# Designing a minibinder against Csx20

The target is the CRISPR-associated protein Csx20 from Polaribacter.

Target sequence: MKKKVFVLFSHNLVEDQIVELKTTYKVTDIVRLPVELQNLWGNIPPEPKDIVAIIAPIKKWLIAEASISDFVIVQGDFGVTFNIINWCLEQDFIPIYATSKRVHEEEYLPDGSIKISKNFKHVQFRKYQK

Starting binder: SEHWLYRFEYIGPEKPGENQVMRMFDSHGNLLAEMDDDEVLAVYERFKAEEGTDDLDDAVDYMAPAIAKQEFGNNYYAVFQ

All structures and outcomes here are computed predictions, and no binding was measured.

## Round 1

Binder Glu2 has no lasting target contact, Gly12 pairs its backbone with target Ile114, and Asp57 bonds to target His104 and Lys118 near the like-charged Glu106. What does Glu2Trp/Gly12Tyr/Asp57Gln do?

Result: It ranks worse than the starting design, which remains the current lead. Gln57 hydrogen-bonds to target Glu106 but gives up the His104 hydrogen bond and Lys118 salt bridge. That may be a poor trade, though the other mutations could contribute.

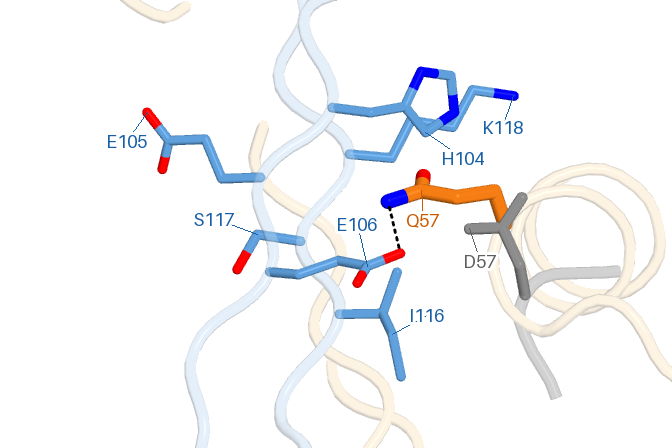
Asp57Gln, with the old side chain gray, the new one orange, and target residues including His104, Glu106 and Lys118 blue. Dashes in these pictures mark polar contacts in a single prediction; the discussion ignores those that don't recur across predictions.

## Round 2

Binder Trp4, in a loop, rests against target Val103, Asn119, Phe120 and Lys121. How does Trp4Glu fare?

Result: The variant ranks far worse and is dropped. It cannot be placed reliably on the target, suggesting that the broad indole ring helps anchor this version of the binder.

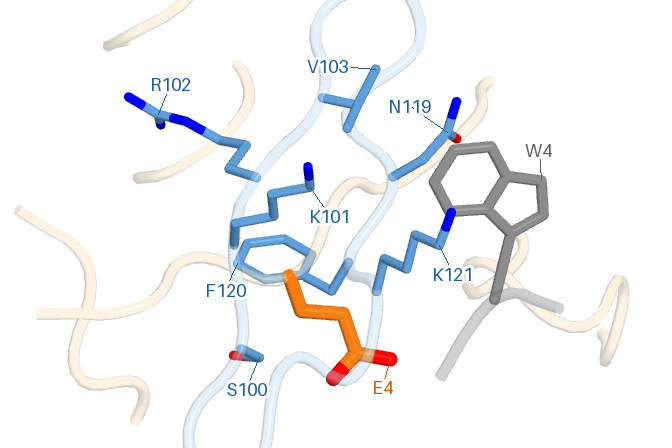
Trp4Glu overlaid on the earlier pose, near target Val103, Asn119, Phe120 and Lys121.

## Round 3

Binder Phe8 and Phe80 both touch target Phe120, while the binder's helical Val60 meets target Ile116 and Lys118. What follows from Phe8His/Val60Ala/Phe80Tyr?

Result: It ranks worse, so the current lead stands. Both new rings still reach target Phe120, but Ala60 only grazes its partners. Looser packing or the more polar rings could be responsible.

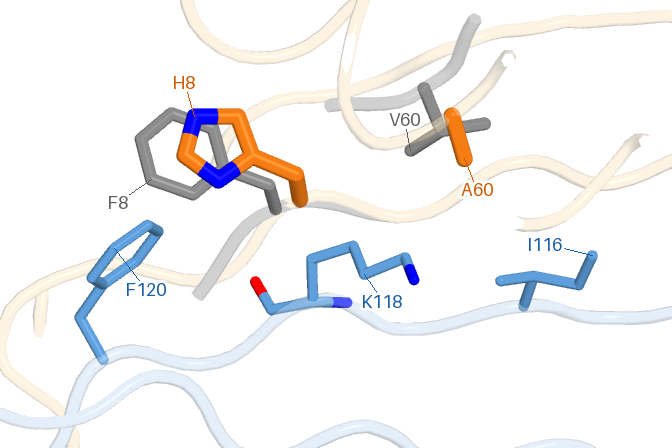
Phe8His and Val60Ala beside target Ile116, Lys118 and Phe120.

## Round 4

Leu5, in the binder's first strand, contacts target Val14, Phe120, Lys121 and His122 and pairs its backbone with Phe120. Binder Leu56 touches target Ile116. How does Leu5Pro/Leu56Ala compare?

Result: The pair ranks far worse and is discarded. No dependable binding arrangement emerges. Proline lacks an amide hydrogen and probably disrupts strand pairing, although the smaller Ala56 may also matter.

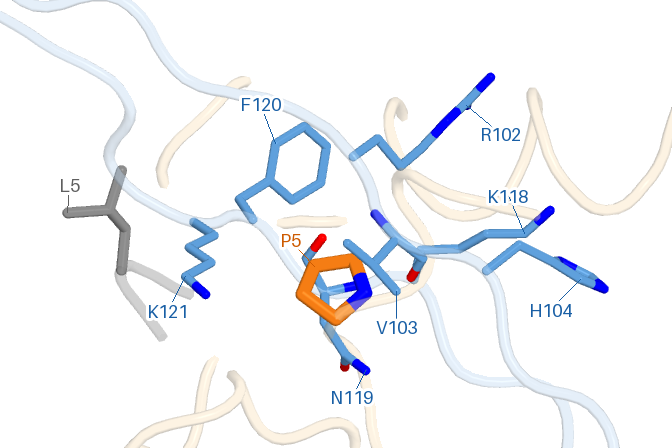
Leu5Pro overlaid on the earlier pose, near target Asn119, Phe120 and Lys121.

## Round 5

Binder loop residue His3 lies against target Glu15 and hydrogen-bonds to Asp16. What is the effect of His3Asn?

Result: The design ranks about the same, and the current lead keeps histidine. Asn3 loses contact with target Glu15 but preserves the Asp16 hydrogen bond, which may be enough here.

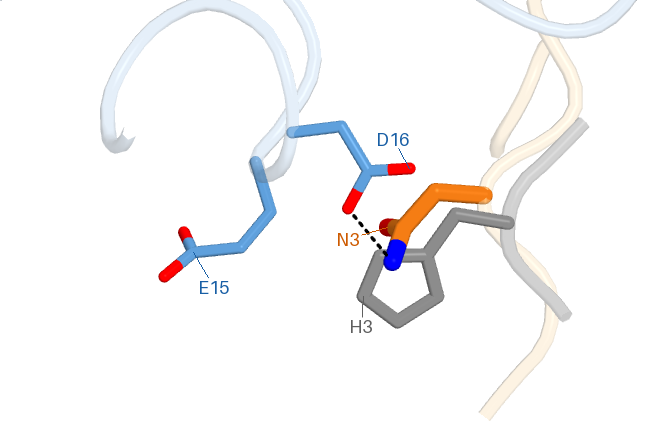
His3Asn beside target Glu15 and Asp16.

## Round 6

Binder Gly12 pairs with target Ile114. In the binder's third helix, Tyr77 covers target Gly76, Asp77 and Phe78 and bonds to the Asp77 backbone, while Val79 grazes target Phe120. Where does Gly12Ile/Tyr77Leu/Val79Lys land?

Result: It ranks worse and is set aside. Ile12 keeps the backbone pairing and Lys79 reaches target Ser10 and His11, but Leu77 retains only target Phe78. Binder Glu14 also loses target Tyr108. Either loss could outweigh the gains.

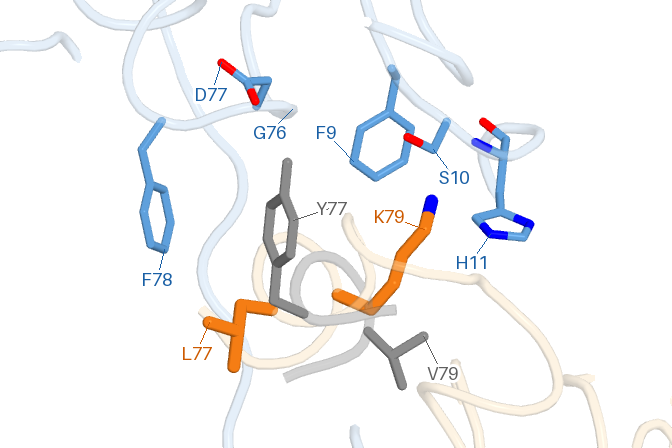
Val79Lys and Tyr77Leu near target Ser10, His11, Gly76, Asp77 and Phe78.

## Round 7

Ala78, in the same binder helix, only brushes target Ser10 and His11. What happens with Ala78Thr?

Result: This variant ranks better and becomes the current lead. Thr78 settles against both target residues and gains a backbone-mediated hydrogen bond with His11. A slightly larger, polar side chain seems to fill space that alanine leaves open.

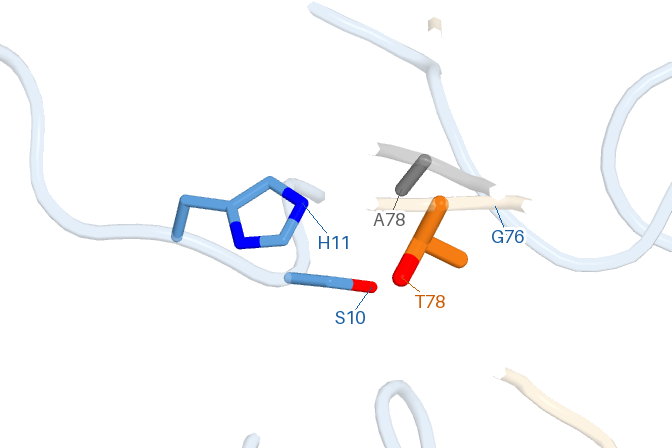
Ala78Thr beside target Ser10, His11 and Gly76.

## Round 8

Binder Glu2 still lacks a steady partner, Trp4 touches target Val103, Asn119 and Lys121, and Asn75 bonds to the backbone of target Gly42. How does Glu2Arg/Trp4Glu/Asn75Asp fare?

Result: The combination ranks better, and all three mutations join Thr78 in the current lead. Arg2 forms a salt bridge with target Glu15, Glu4 stays against target Asn119 and Lys121, and Asp75 hydrogen-bonds to target Ser10.

Trp4Glu alone ranks far worse in round 2, so its effect appears to depend on context. The new polar contacts, or Thr78, may make the ring dispensable, but no single mutation can be credited.

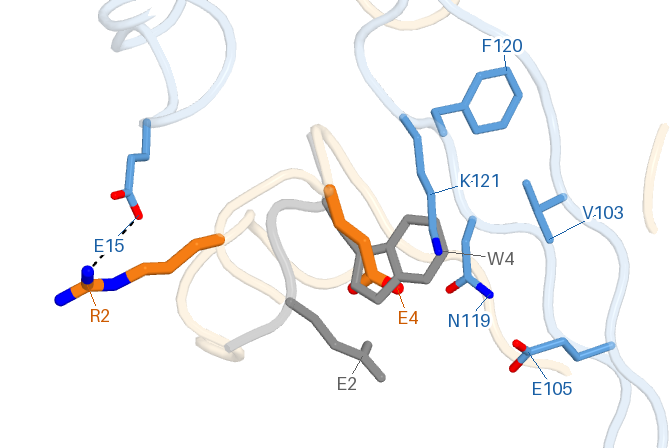
Trp4Glu and Glu2Arg near target Glu15, Val103, Asn119 and Lys121.

## Round 9

Binder Phe8 touches target Phe120, Glu14 hydrogen-bonds to target Tyr108, and Asp61 forms salt bridges with target Arg102 and Lys118. What comes of Phe8Met/Glu14Arg/Asp61Ser?

Result: It ranks far worse and is not kept. The binder shifts, Met8 loses target Phe120, and Ser61 offers only a hydrogen bond to target Lys118. A new salt bridge from Arg14 to target Glu106 apparently cannot offset the lost aromatic and charged contacts.

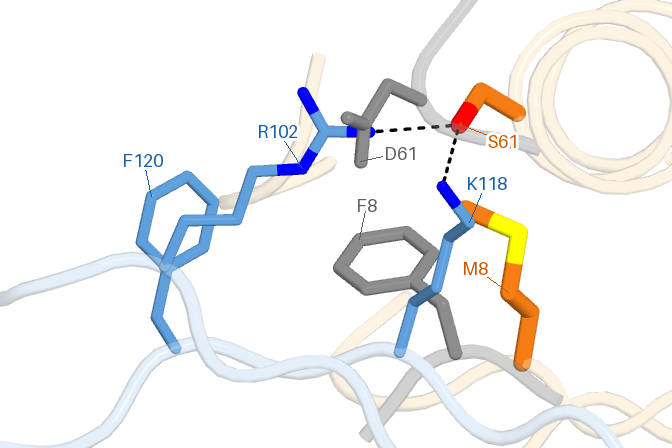
Phe8Met and Asp61Ser with target Arg102, Lys118 and Phe120.

## Round 10

Glu9, on the binder's first strand, forms a salt bridge with target Lys115. In its second helix, Leu56 meets target Ile116 and Phe72 meets target His11. How does Glu9Ile/Leu56Ile/Phe72His compare?

Result: The current lead stays, as the variant ranks far worse. Its placement is too uncertain to read contacts from. Removing the charge opposite target Lys115 is one plausible cause.

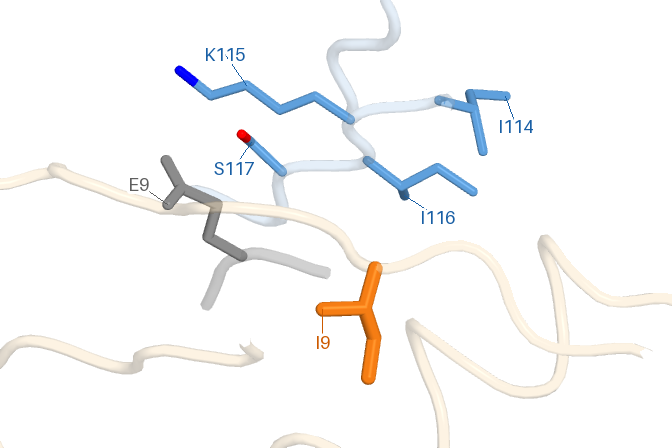
Glu9Ile overlaid on the earlier pose, near target Ile114, Lys115 and Ile116.

## Round 11

Binder Phe8 sits against target Phe120, and Asp61 pairs with the positive charges of target Arg102 and Lys118. What does Phe8Tyr/Asp61Leu do?

Result: This pair ranks far worse and is dropped. The binder shifts, and both new side chains lean on target Lys118, without the former ring contact or salt bridges. As in round 9, positions 8 and 61 change together, so either or both may be responsible.

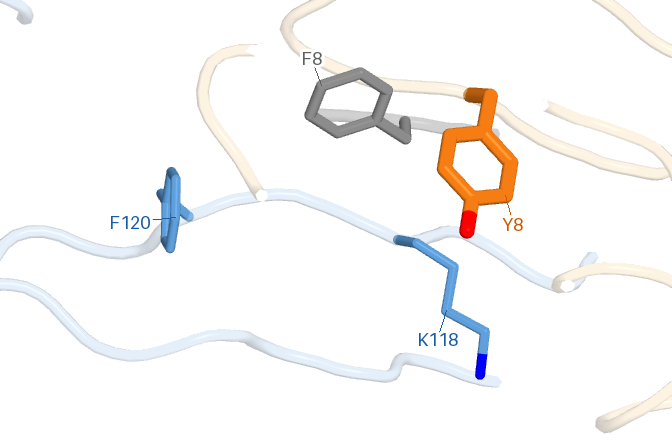
Phe8Tyr beside target Lys118 and Phe120.

## Round 12

Met22, in the binder's second strand, makes no consistent contact with the target. What is the effect of Met22Leu?

Result: It ranks far worse, and methionine stays. Leu22 has no steady target contact either. Binder Thr78 loses its contact with target Gly76, while Asp57 and Asp61 gain contacts with target Lys118. These small changes do not explain the drop.

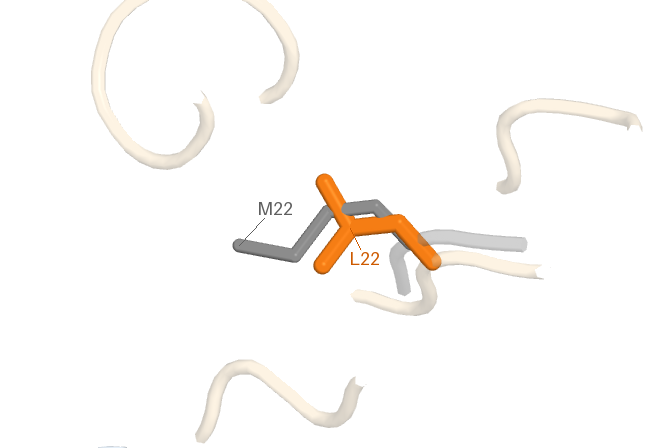
Met22Leu, with no target residue close enough to be drawn.

## Round 13

Binder Glu9 pairs with target Lys115, Phe72 touches target His11, and Thr78 bonds to that histidine while resting on target Gly76. Where does Glu9Val/Phe72Gln/Thr78Leu land?

Result: The variant ranks far worse and is discarded. The prediction settles on no reliable complex. Valine cannot form a salt bridge and leucine has no hydroxyl, so lost polar interactions are a possible cause, as is the missing ring at 72.

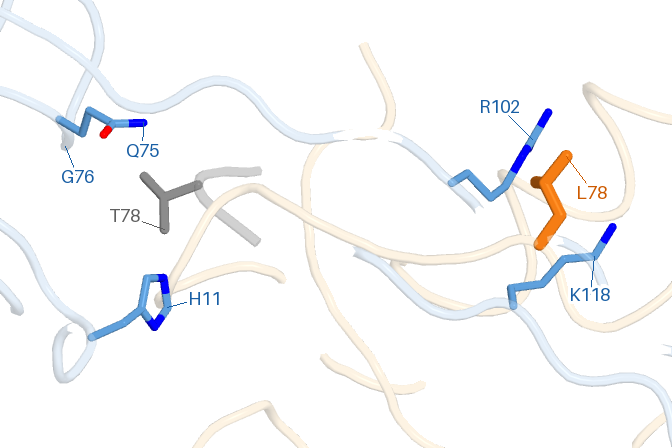
Thr78Leu overlaid on the earlier pose, near target His11, Gln75 and Gly76.

## Round 14

Binder Leu5 nestles among target Val14, Phe120 and Lys121, Glu9 pairs with target Lys115, and Pro13 skims target Ile114. What follows from Leu5Tyr/Glu9Asp/Pro13Ile?

Result: It ranks far worse, leaving the current lead in place. The binder's position is uncertain. Tyrosine may be too bulky, aspartate too short despite its charge, or the loop too flexible without proline.

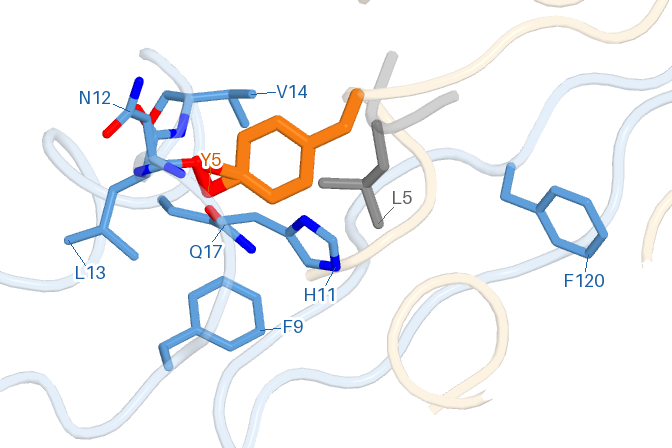
Leu5Tyr near target His11, Val14, Gln17 and Phe120.

## Round 15

Binder Glu9 bridges to target Lys115, while the terminal Gln81 lightly brushes target Phe9, Gln75 and Ala98 through Ser100. How does Glu9Arg/Gln81Met fare?

Result: This design ranks far worse and is set aside. It has no trustworthy placement, perhaps because Arg9 repels target Lys115. Every variant replacing Glu9 behaves this way, though each carries other mutations.

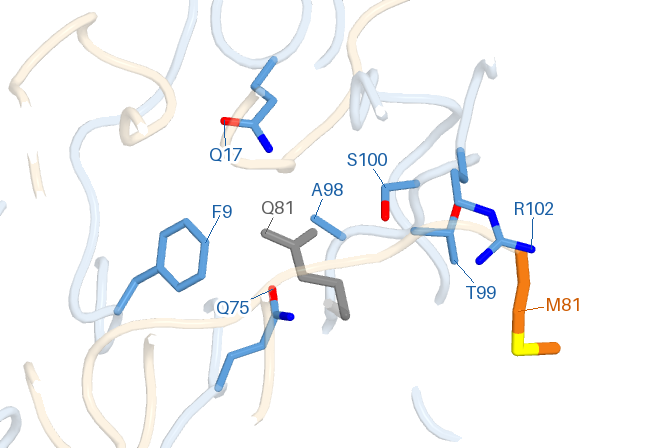
Gln81Met overlaid on the earlier pose, near target Phe9, Gln75 and Ala98 through Ser100.

## Round 16

In the current lead, loop residue His3 touches target Asp16, and binder Pro13 has only glancing contact with target Ile114. What happens with His3Asn/Pro13Lys?

Result: The pair ranks better and is carried forward. Asn3 contacts target Asp16 and Lys121 and pairs its backbone with His122. Binder Arg2 adds a salt bridge and backbone bond to target Asp16, while Lys13 still only skims target Ile114.

The gains cluster near the binder's N-terminus, hinting that asparagine suits the loop once Arg2 and Glu4 are present. However, His3Asn alone is neutral in round 5, and Lys13 may contribute.

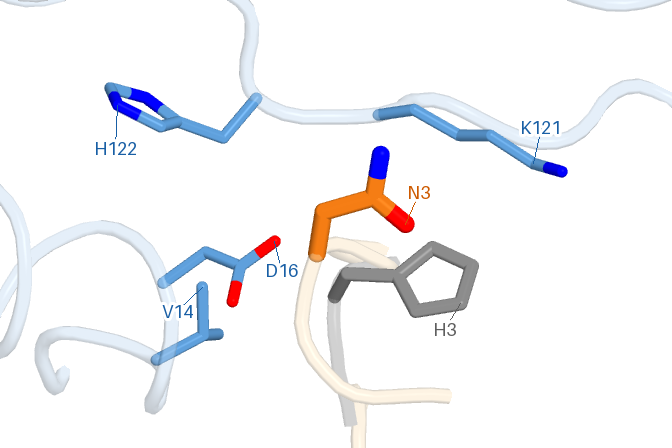
His3Asn with target Val14, Asp16, Lys121 and His122.

## The final design

The round 16 design is the best overall. It carries Glu2Arg/His3Asn/Trp4Glu/Pro13Lys/Asn75Asp/Ala78Thr, ranks far better than the start, and has a confidently predicted interface.

Final binder: SRNELYRFEYIGKEKPGENQVMRMFDSHGNLLAEMDDDEVLAVYERFKAEEGTDDLDDAVDYMAPAIAKQEFGNDYYTVFQ

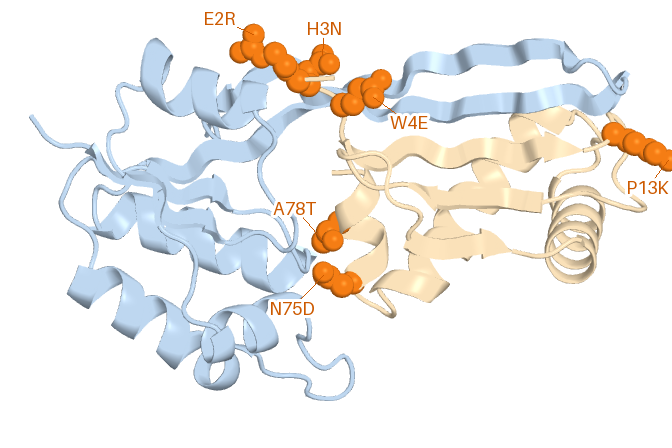
The final complex, with the target pale blue, the binder pale orange, and side chains that differ from the start as orange spheres.

## What Csx20 wants from a binder

The predictions favor a binder strand, residues 5 to 12, whose backbone pairs with target Ile114 through Phe120. Nonpolar side chains support it: binder Leu5, Phe8 and Phe80 around target Phe120, and binder Leu56 and Val60 against target Ile116.

They also favor matched charges, with binder Glu9 opposite target Lys115, Asp57 and Asp61 at the target's Arg102 and Lys118 patch, and Arg2 beside target Glu15 and Asp16. Small polar residues at binder positions 75 and 78 suit target Ser10 and His11, and Ala78Thr is the only improvement traced to a single mutation.

The predictions disfavor variants that put proline or tyrosine at binder position 5, replace Phe8 or Tyr77, shrink the helical nonpolar contacts, or alter the acids at 9, 57 and 61, although this evidence comes from combined mutations. They favor keeping Met22 despite its lack of target contact, and tolerate glutamate in place of Trp4 only in designs with added contacts elsewhere.